Client: My target is the UPF0235 protein DCG48_13125 from Alphaproteobacteria: MAGPFAPTAGGLSVRLRLTPGGRANRIEGVIPDADGGRVLKAQVTAAPEKGKANQALVKMLAKEWGIAKSGIEVVQGQTARNKTLLIRGDGAALAEAMTNWCKTKGWSFND

This is my starting minibinder: SSYSLREAYSMIYQALESKVEDLPDYYRQGGSPAAMADKLYSFVRRVSPEVAADAEFRGLLSDFRSATGSVESAKRKLKRAYDYMKRKYEENQ

This is the structural model for those sequences.
């Protein structure tokens, strides 16, 4: 079952499931998607409307990963819970960094 | 790669939880409980033939598959399958 991170020409593709309007801003772990693969699961307190949840998500991930908000873009699923993000940069290096970051959290996923 | 039974229960209840959350939008887009249940069962079979053969789980998913009426009624039926799998996970410590 494929993990949430995949190198691409423009950087790293990240599959993610977002819960808007939750109790906290939190990255919760890696979960399976019944339609295939795994996704990073997160919640934000921001409402889903007018891109507010997406903005809060990008801000939280940028802080967590120590990268600029402008380096993270929602490229699919703008209005859906299941989203695809692009992290701009060296895709292979980013994939290694994200794998190591998941290990520091105790979250496992398969290639 | 094969999953332990505890891993399978965890994977399945998490997937069910996501589908419970998706169900209102899924209905709004014209989706049917039968189609969702068939995809869910295919996923369960791939993760664990043993869980796929569990008669109580099959019955709960079949009740959801056959749901008619409101999305709230269908959501309640799918949640029963979720609750069952979550209980199995918790019992399989």
């Amino acid at each position: 079952m494929a993990g949430p991170f995949a190198p691409t020409a423009g950087g790293l593709s990240v599959r993610l499931r977002l819960t808007p309007g939750g109790r906290a801003n939190r990255i919760e772990g890696v979960i399976p998607d019944a339609d295939g693969g795994r996704v990073l699961k997160a919640q934000v307190t921001a409402a889903p409307e007018k891109g507010k949840a997406n903005q809060a998500l990008v801000k939280m991930l940028a802080k967590e990963w120590g990268i600029a908000k402008s380096g993270i873009e929602v490229v699919q699923g703008q209005t859906a819970r299941n989203k695809t993000l692009l992290i701009r940069g060296d895709g292979a290096a980013l994939a290694e960094a994200m794998t190591n970051w998941c290990k520091t959290k105790g979250w496992s996923f398969n290639d | 790669s094969s999953y332990s039974l505890r891993e399978a229960y965890s994977m399945i209840y998490q997937a069910l939880e996501s589908k419970v959350e998706d169900l209102p939008d899924y209905y709004r887009q014209g989706g049917s409980p039968a189609a969702m249940a068939d995809k869910l069962y295919s996923f369960v079979r791939r993760v664990s033939p043993e869980v796929a053969a569990d008669a109580e789980f099959r019955g709960l998913l079949s009740d959801f598959r056959s749901a008619t009426g409101s999305v709230e009624s269908a959501k309640r039926k799918l949640k029963r399958a979720y609750d069952y799998m979550k209980r199995k996970y918790e019992e399989n410590q």

How does it sit?

Consultant: Mostly along its first helix. Binder Met11 rests on target Met1 and Pro32, and binder Gln14 also meets Pro32. Binder Ser18 lies against target Arg17, with a backbone hydrogen bond between them. Binder Glu21 and Asp22 form salt bridges to that arginine, and binder Lys19 pairs with target Asp35. From the second helix, Phe43 covers target Pro32 and Ala34. These structures are computed rather than measured, as is every verdict on whether a swap helps, hurts or leaves binding alone.

Client: Take each binder swap against the incumbent, the best design so far. What about p.Ala15Gly, where the first-helix alanine just grazes target Ala34?

Consultant: That design is predicted to bind far worse. Glycine makes no lasting contact. Although binder Ser18 and Glu21 gain polar links to target Arg17 and Arg81 respectively, binder Met11 leaves target Met1 and binder Gln14 leaves target Pro32. Glycine may loosen the helix that holds them in place.

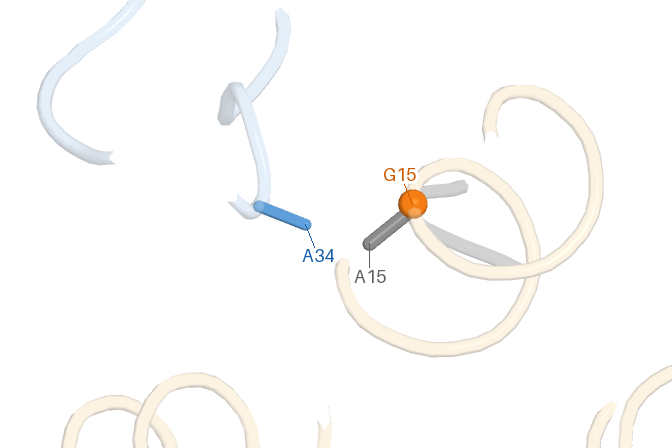
The p.Ala15Gly swap beside target Ala34, with the old side chain in gray, the new one in orange and the target in blue. In every panel, a dashed line is a polar contact in that particular model; some don't hold up in repeat predictions, and the text doesn't count them.

Client: And p.Ser10Lys? That first-helix serine has no regular contact with the target.

Consultant: It is expected to be a stronger binder and becomes the incumbent. The lysine stays clear of the target too, but binder Ser18 gains another hydrogen bond to target Arg17. Lysine favors helices more than serine does, so the benefit may be indirect.

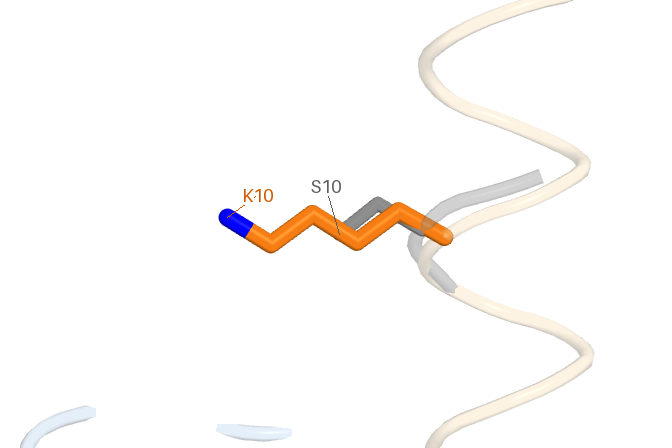
The p.Ser10Lys swap, with no target residue near enough to draw.

Client: What of p.Tyr3Glu + p.Phe43Val? In the incumbent, the loop residue Tyr3 leans on target Asp111, and Phe43 on target Met1, Pro32 and Ala34.

Consultant: The pair is predicted to bind much worse, with no reliable placement on the target. Valine offers less nonpolar surface, and glutamate could repel target Asp111, but I cannot separate their effects.

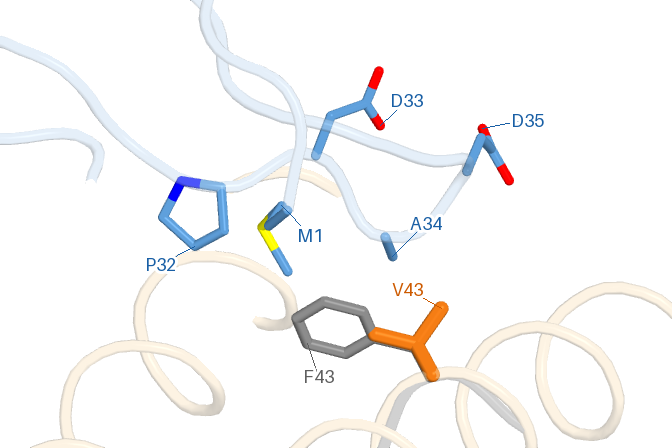
The p.Phe43Val swap laid onto the earlier pose, near target Met1, Pro32 and Ala34.

Client: Suppose p.Met11Tyr replaces the methionine lying on target Met1 and Pro32.

Consultant: Then a far weaker binder is expected. Tyrosine meets target Ile31 and Pro32 but misses Met1, and binder Gln14 comes off Pro32. Binder Tyr3 gains a hydrogen bond to target Arg38, and binder Phe43 reaches target Asp33. The rigid ring probably fits less well than a flexible methionine.

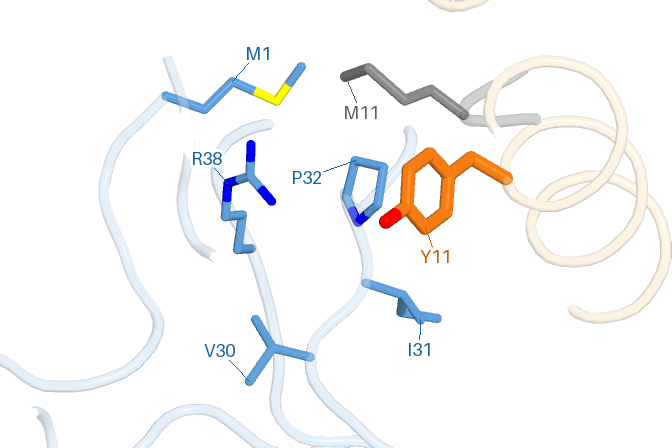
The p.Met11Tyr swap with target Met1, Ile31, Pro32 and Arg38.

Client: How does p.Phe43Tyr fare? It adds a hydroxyl to the ring that touches target Met1, Pro32 and Ala34.

Consultant: It is predicted to bind much worse. Of those partners only Ala34 remains, and binder Ser18 loses its extra hydrogen bond to target Arg17. A polar tip seems poorly suited to this largely nonpolar patch.

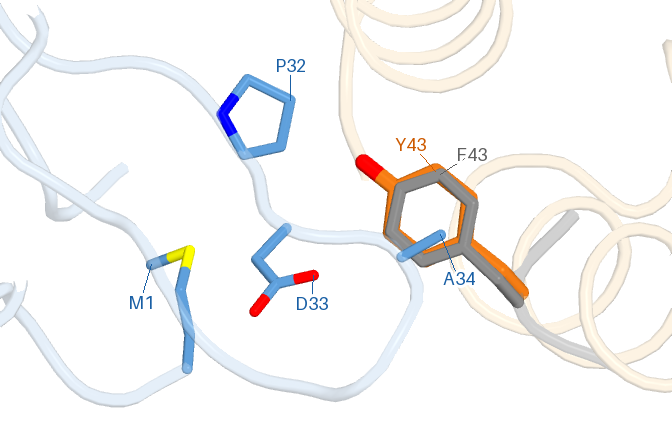
The p.Phe43Tyr swap with target Met1, Pro32, Asp33 and Ala34.

Client: Consider p.Glu21Leu. In the incumbent, this glutamate bridges to target Arg17 and Arg81.

Consultant: A much weaker binder is expected, and no dependable pose emerges. Leucine cannot pair with either arginine, which suggests that negative charge here helps anchor the helix.

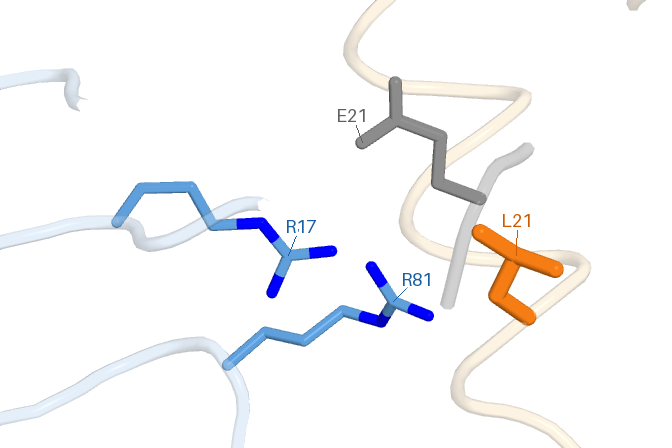
The p.Glu21Leu swap with target Arg17 and Arg81.

Client: What about p.Lys19Met, at the lysine paired with target Asp35?

Consultant: That is predicted to bind about equally well, so the incumbent stays. Methionine only brushes target Ala34, while binder Lys39, on the second helix, takes up a salt bridge to target Asp35. The replacement partner may cover the loss.

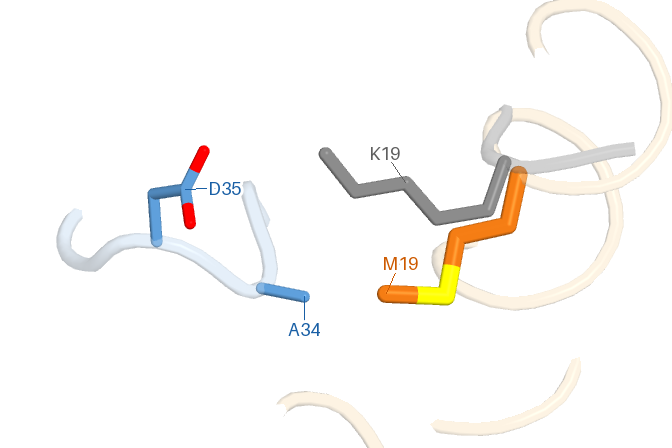
The p.Lys19Met swap with target Ala34 and Asp35.

Client: And p.Ser18Asn + p.Ala55Pro? Ser18 nestles against target Arg17 with both its hydrogen bonds, while Ala55, in the fourth helix, has no lasting target contact.

Consultant: Together they are expected to give a far weaker binder. Asparagine stays against target Arg17 and keeps the backbone bond, but loses the other. Proline makes no contact. Binder Tyr3 also parts from target Asp111, and binder Gln14 from target Pro32. This design alone cannot show which swap is responsible.

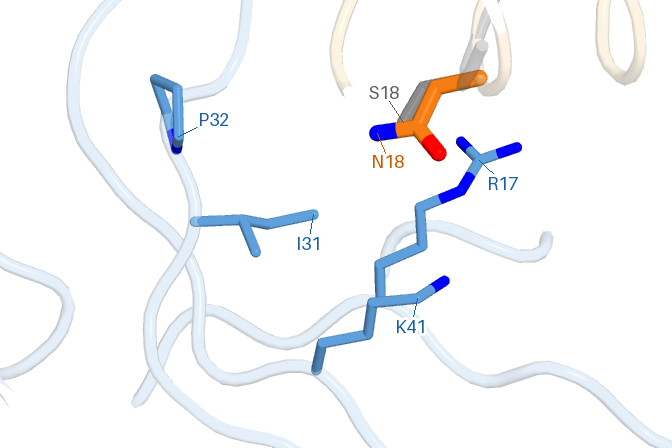
The p.Ser18Asn swap with target Arg17, Ile31, Pro32 and Lys41.

Client: How about p.Ser1Ala + p.Phe43Glu? The terminal serine skims target Asp111, and Phe43 covers target Met1, Pro32 and Ala34.

Consultant: This design is predicted to bind far worse and has no trustworthy pose. I suspect the glutamate, which brings negative charge to a nonpolar patch near target Asp33 and Asp35, though the two swaps are not tested apart.

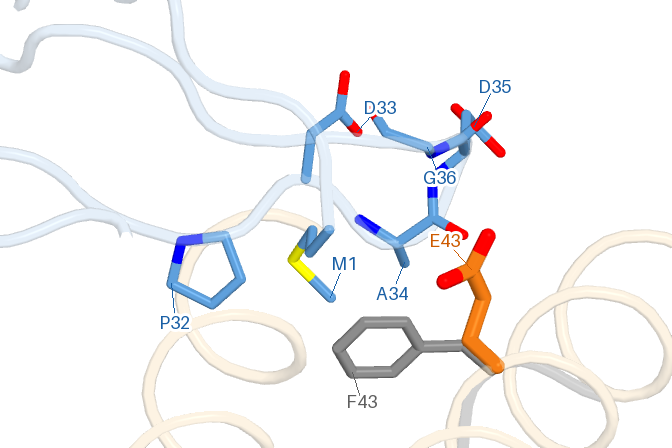
The p.Phe43Glu swap laid onto the earlier pose, near target Met1, Pro32, Asp33, Ala34 and Asp35.

Client: What does p.Phe43Met do against that same patch of target Met1, Pro32 and Ala34?

Consultant: It is expected to be a much weaker binder, again without a convincing pose. Being nonpolar is apparently not enough. Considering all these replacements, the site seems to prefer a flat ring with no polar group.

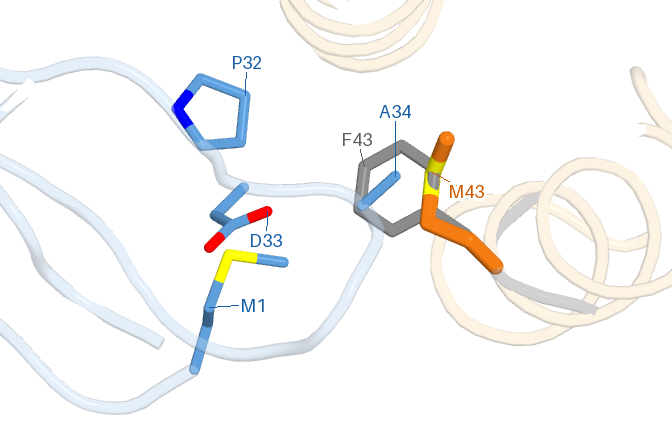
The p.Phe43Met swap laid onto the earlier pose, near target Met1, Pro32, Asp33 and Ala34.

Client: What if p.Ser18Asn comes alone, replacing the serine bonded to target Arg17?

Consultant: It is predicted to bind far worse, so it could account for the earlier pair's decline. Yet here asparagine keeps both hydrogen bonds and stays against target Arg17. The contacts do not explain the drop, though extra bulk or a poorer fit to the helix might.

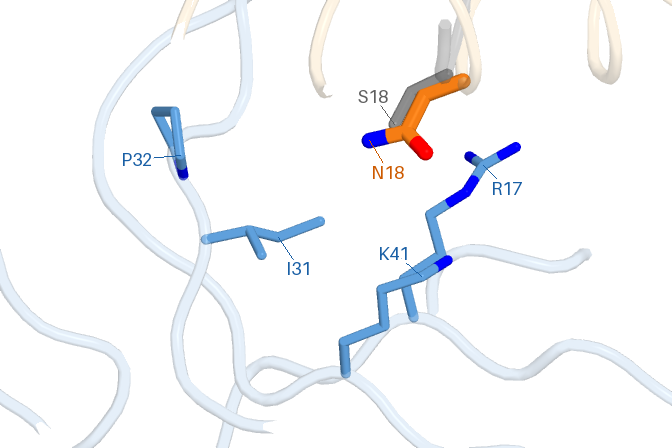
The lone p.Ser18Asn swap with target Arg17, Ile31, Pro32 and Lys41.

Client: And p.Tyr3Trp, at the loop tyrosine resting on target Asp111?

Consultant: Expect a much weaker binder. Tryptophan leaves target Asp111 and makes only glancing contact with target Arg38. The larger ring may be unable to settle where tyrosine does.

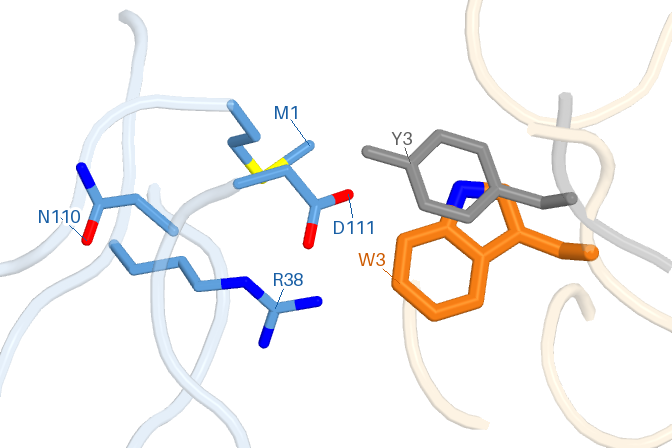
The p.Tyr3Trp swap with target Met1, Arg38, Asn110 and Asp111.

Client: What happens with p.Ala15Leu, given the alanine's light touch on target Ala34?

Consultant: The design is predicted to bind far worse. Leucine presses on target Asp33 and Ala34, but binder Met11 loses target Pro32 and binder Phe43 loses Ala34. Binder Lys39 replaces Lys19 as the partner of target Asp35. The bigger side chain seems to gain its contacts by displacing its neighbors.

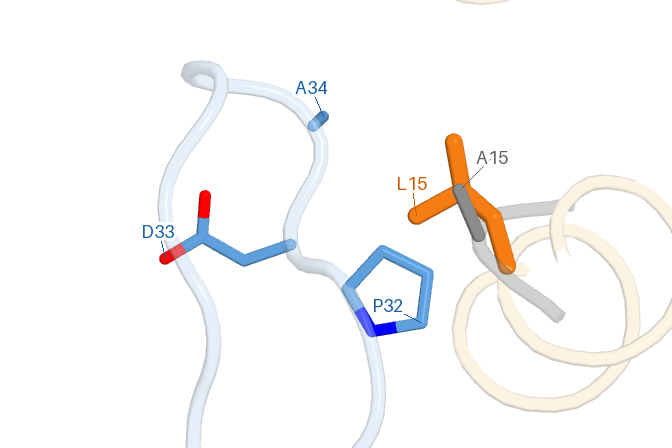
The p.Ala15Leu swap with target Pro32, Asp33 and Ala34.

Client: How does p.Met11Ile compare with the methionine spanning target Met1 and Pro32?

Consultant: It is expected to be a far weaker binder. Isoleucine keeps only Pro32, and binder Gln14 loses target Ile31 and Pro32. Binder Tyr3 trades target Asp111 for a hydrogen bond to Arg38, and binder Glu21 settles against target Arg81. Like tyrosine, isoleucine misses target Met1, so methionine's long, unbranched shape probably matters.

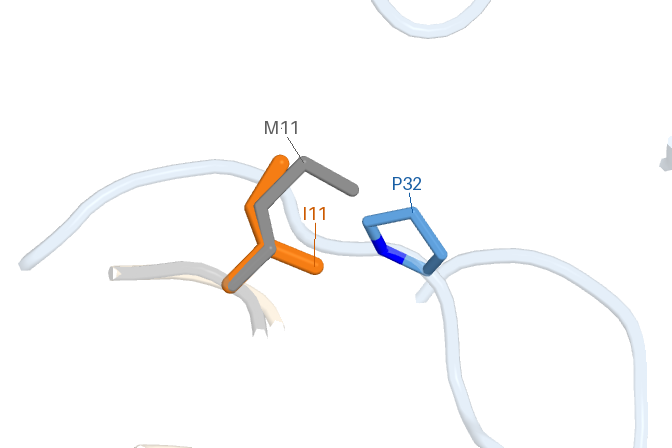
The p.Met11Ile swap beside target Pro32, with the old binder laid onto the new pose.

Client: What about p.Glu91Arg, in the fifth helix, where the glutamate has no regular target contact?

Consultant: It is predicted to bind about as well, and the incumbent is kept. Arginine makes no lasting contact either, so the reversed charge presumably lies too far away to matter.

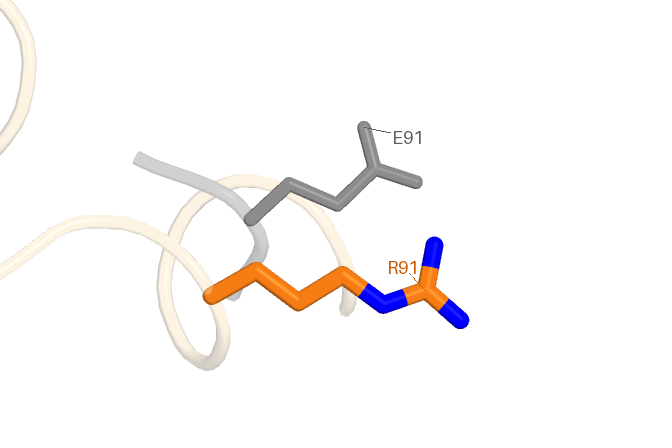
The p.Glu91Arg swap, with no target residue within drawing range.

Client: And p.Ala55Pro + p.Met85Pro? These sit in the fourth and fifth helices, neither in steady contact with the target.

Consultant: That design is predicted to bind better, and it takes over as the incumbent with both swaps. Neither proline engages the target, so contacts offer no explanation. Proline often disrupts helices, and these may alter the binder's own shape, but I cannot credit either individually.

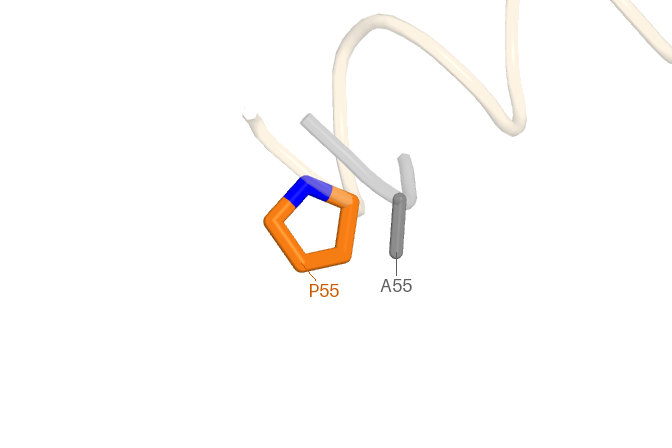
The p.Ala55Pro swap, with no target residue close enough to show.

Client: What of p.Ser18Asn + p.Lys39Glu? Ser18 still bonds to target Arg17, and Lys39 lightly touches target Asp35.

Consultant: A much weaker binder is expected. Asparagine retains the contacts with target Arg17, while glutamate puts a negative charge beside target Asp35. Repulsion is plausible, but p.Ser18Asn already carries a large predicted cost alone, leaving the glutamate's share unclear.

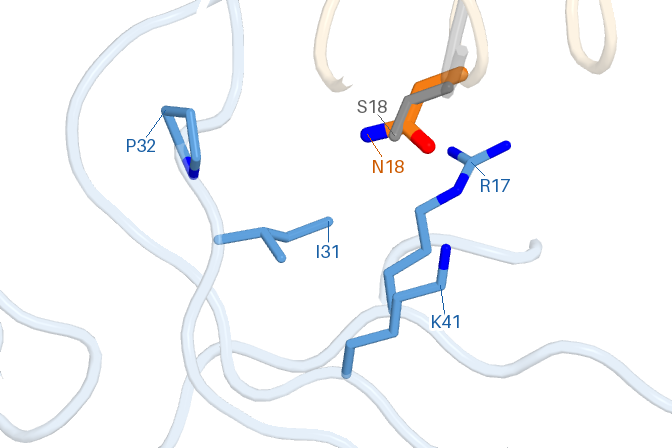
The p.Ser18Asn swap from this pair, with target Arg17, Ile31, Pro32 and Lys41.

Client: How does p.Ala15Tyr fare? In the incumbent, the alanine grazes target Pro32 and Ala34.

Consultant: It is predicted to bind far worse, with no credible pose. The ring probably lacks room. Alongside glycine and leucine, this suggests the position needs something small that still supports a helix.

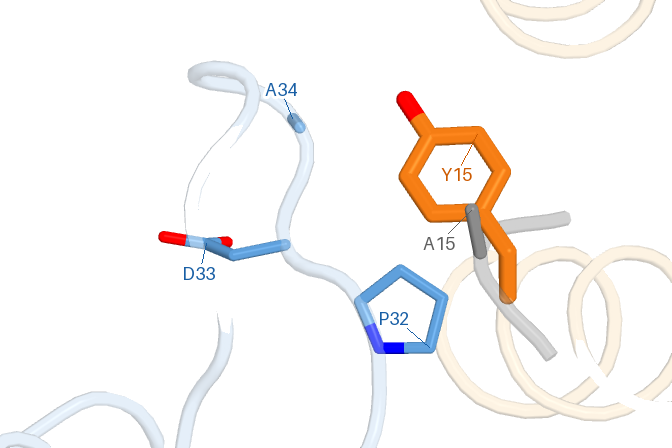
The p.Ala15Tyr swap with target Pro32, Asp33 and Ala34.

Client: Which design comes out best overall?

Consultant: The one carrying p.Ser10Lys + p.Ala55Pro + p.Met85Pro: SSYSLREAYKMIYQALESKVEDLPDYYRQGGSPAAMADKLYSFVRRVSPEVAADPEFRGLLSDFRSATGSVESAKRKLKRAYDYPKRKYEENQ

It is predicted to bind far better than the starting design, with a confidently modelled interface, although none of its swaps makes a steady target contact.

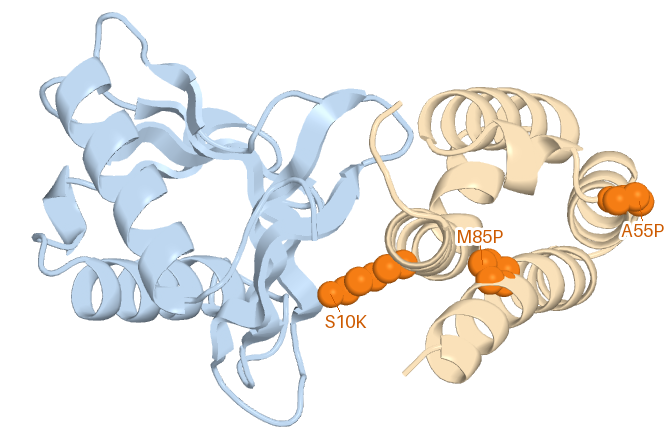
The whole final complex, with the target in pale blue, the binder in pale orange and the side chains that differ from the start as orange spheres.

Client: So what does this target want from a binder?

Consultant: The predictions favor close nonpolar packing around target Pro32 and Ala34. On the binder, that means a flexible methionine at 11 reaching target Met1, a plain phenylalanine ring at 43 and a small alanine at 15. Binder Gln14 also lies on target Ile31 and Pro32, though it is never varied.

At target Arg17, they favor a compact, hydrogen-bonding serine at binder position 18 and an acid at 21, accompanied by the untested Asp22. Target Asp35 appears content with a lysine from either binder position 19 or 39, and tyrosine is preferred at binder position 3.

They argue against glycine or bulk at binder position 15, asparagine at 18, removing the charge at 21, and the replacements tried at 3, 11 and 43, even conservative ones. The predicted gains come from keeping that contact surface and changing residues outside it.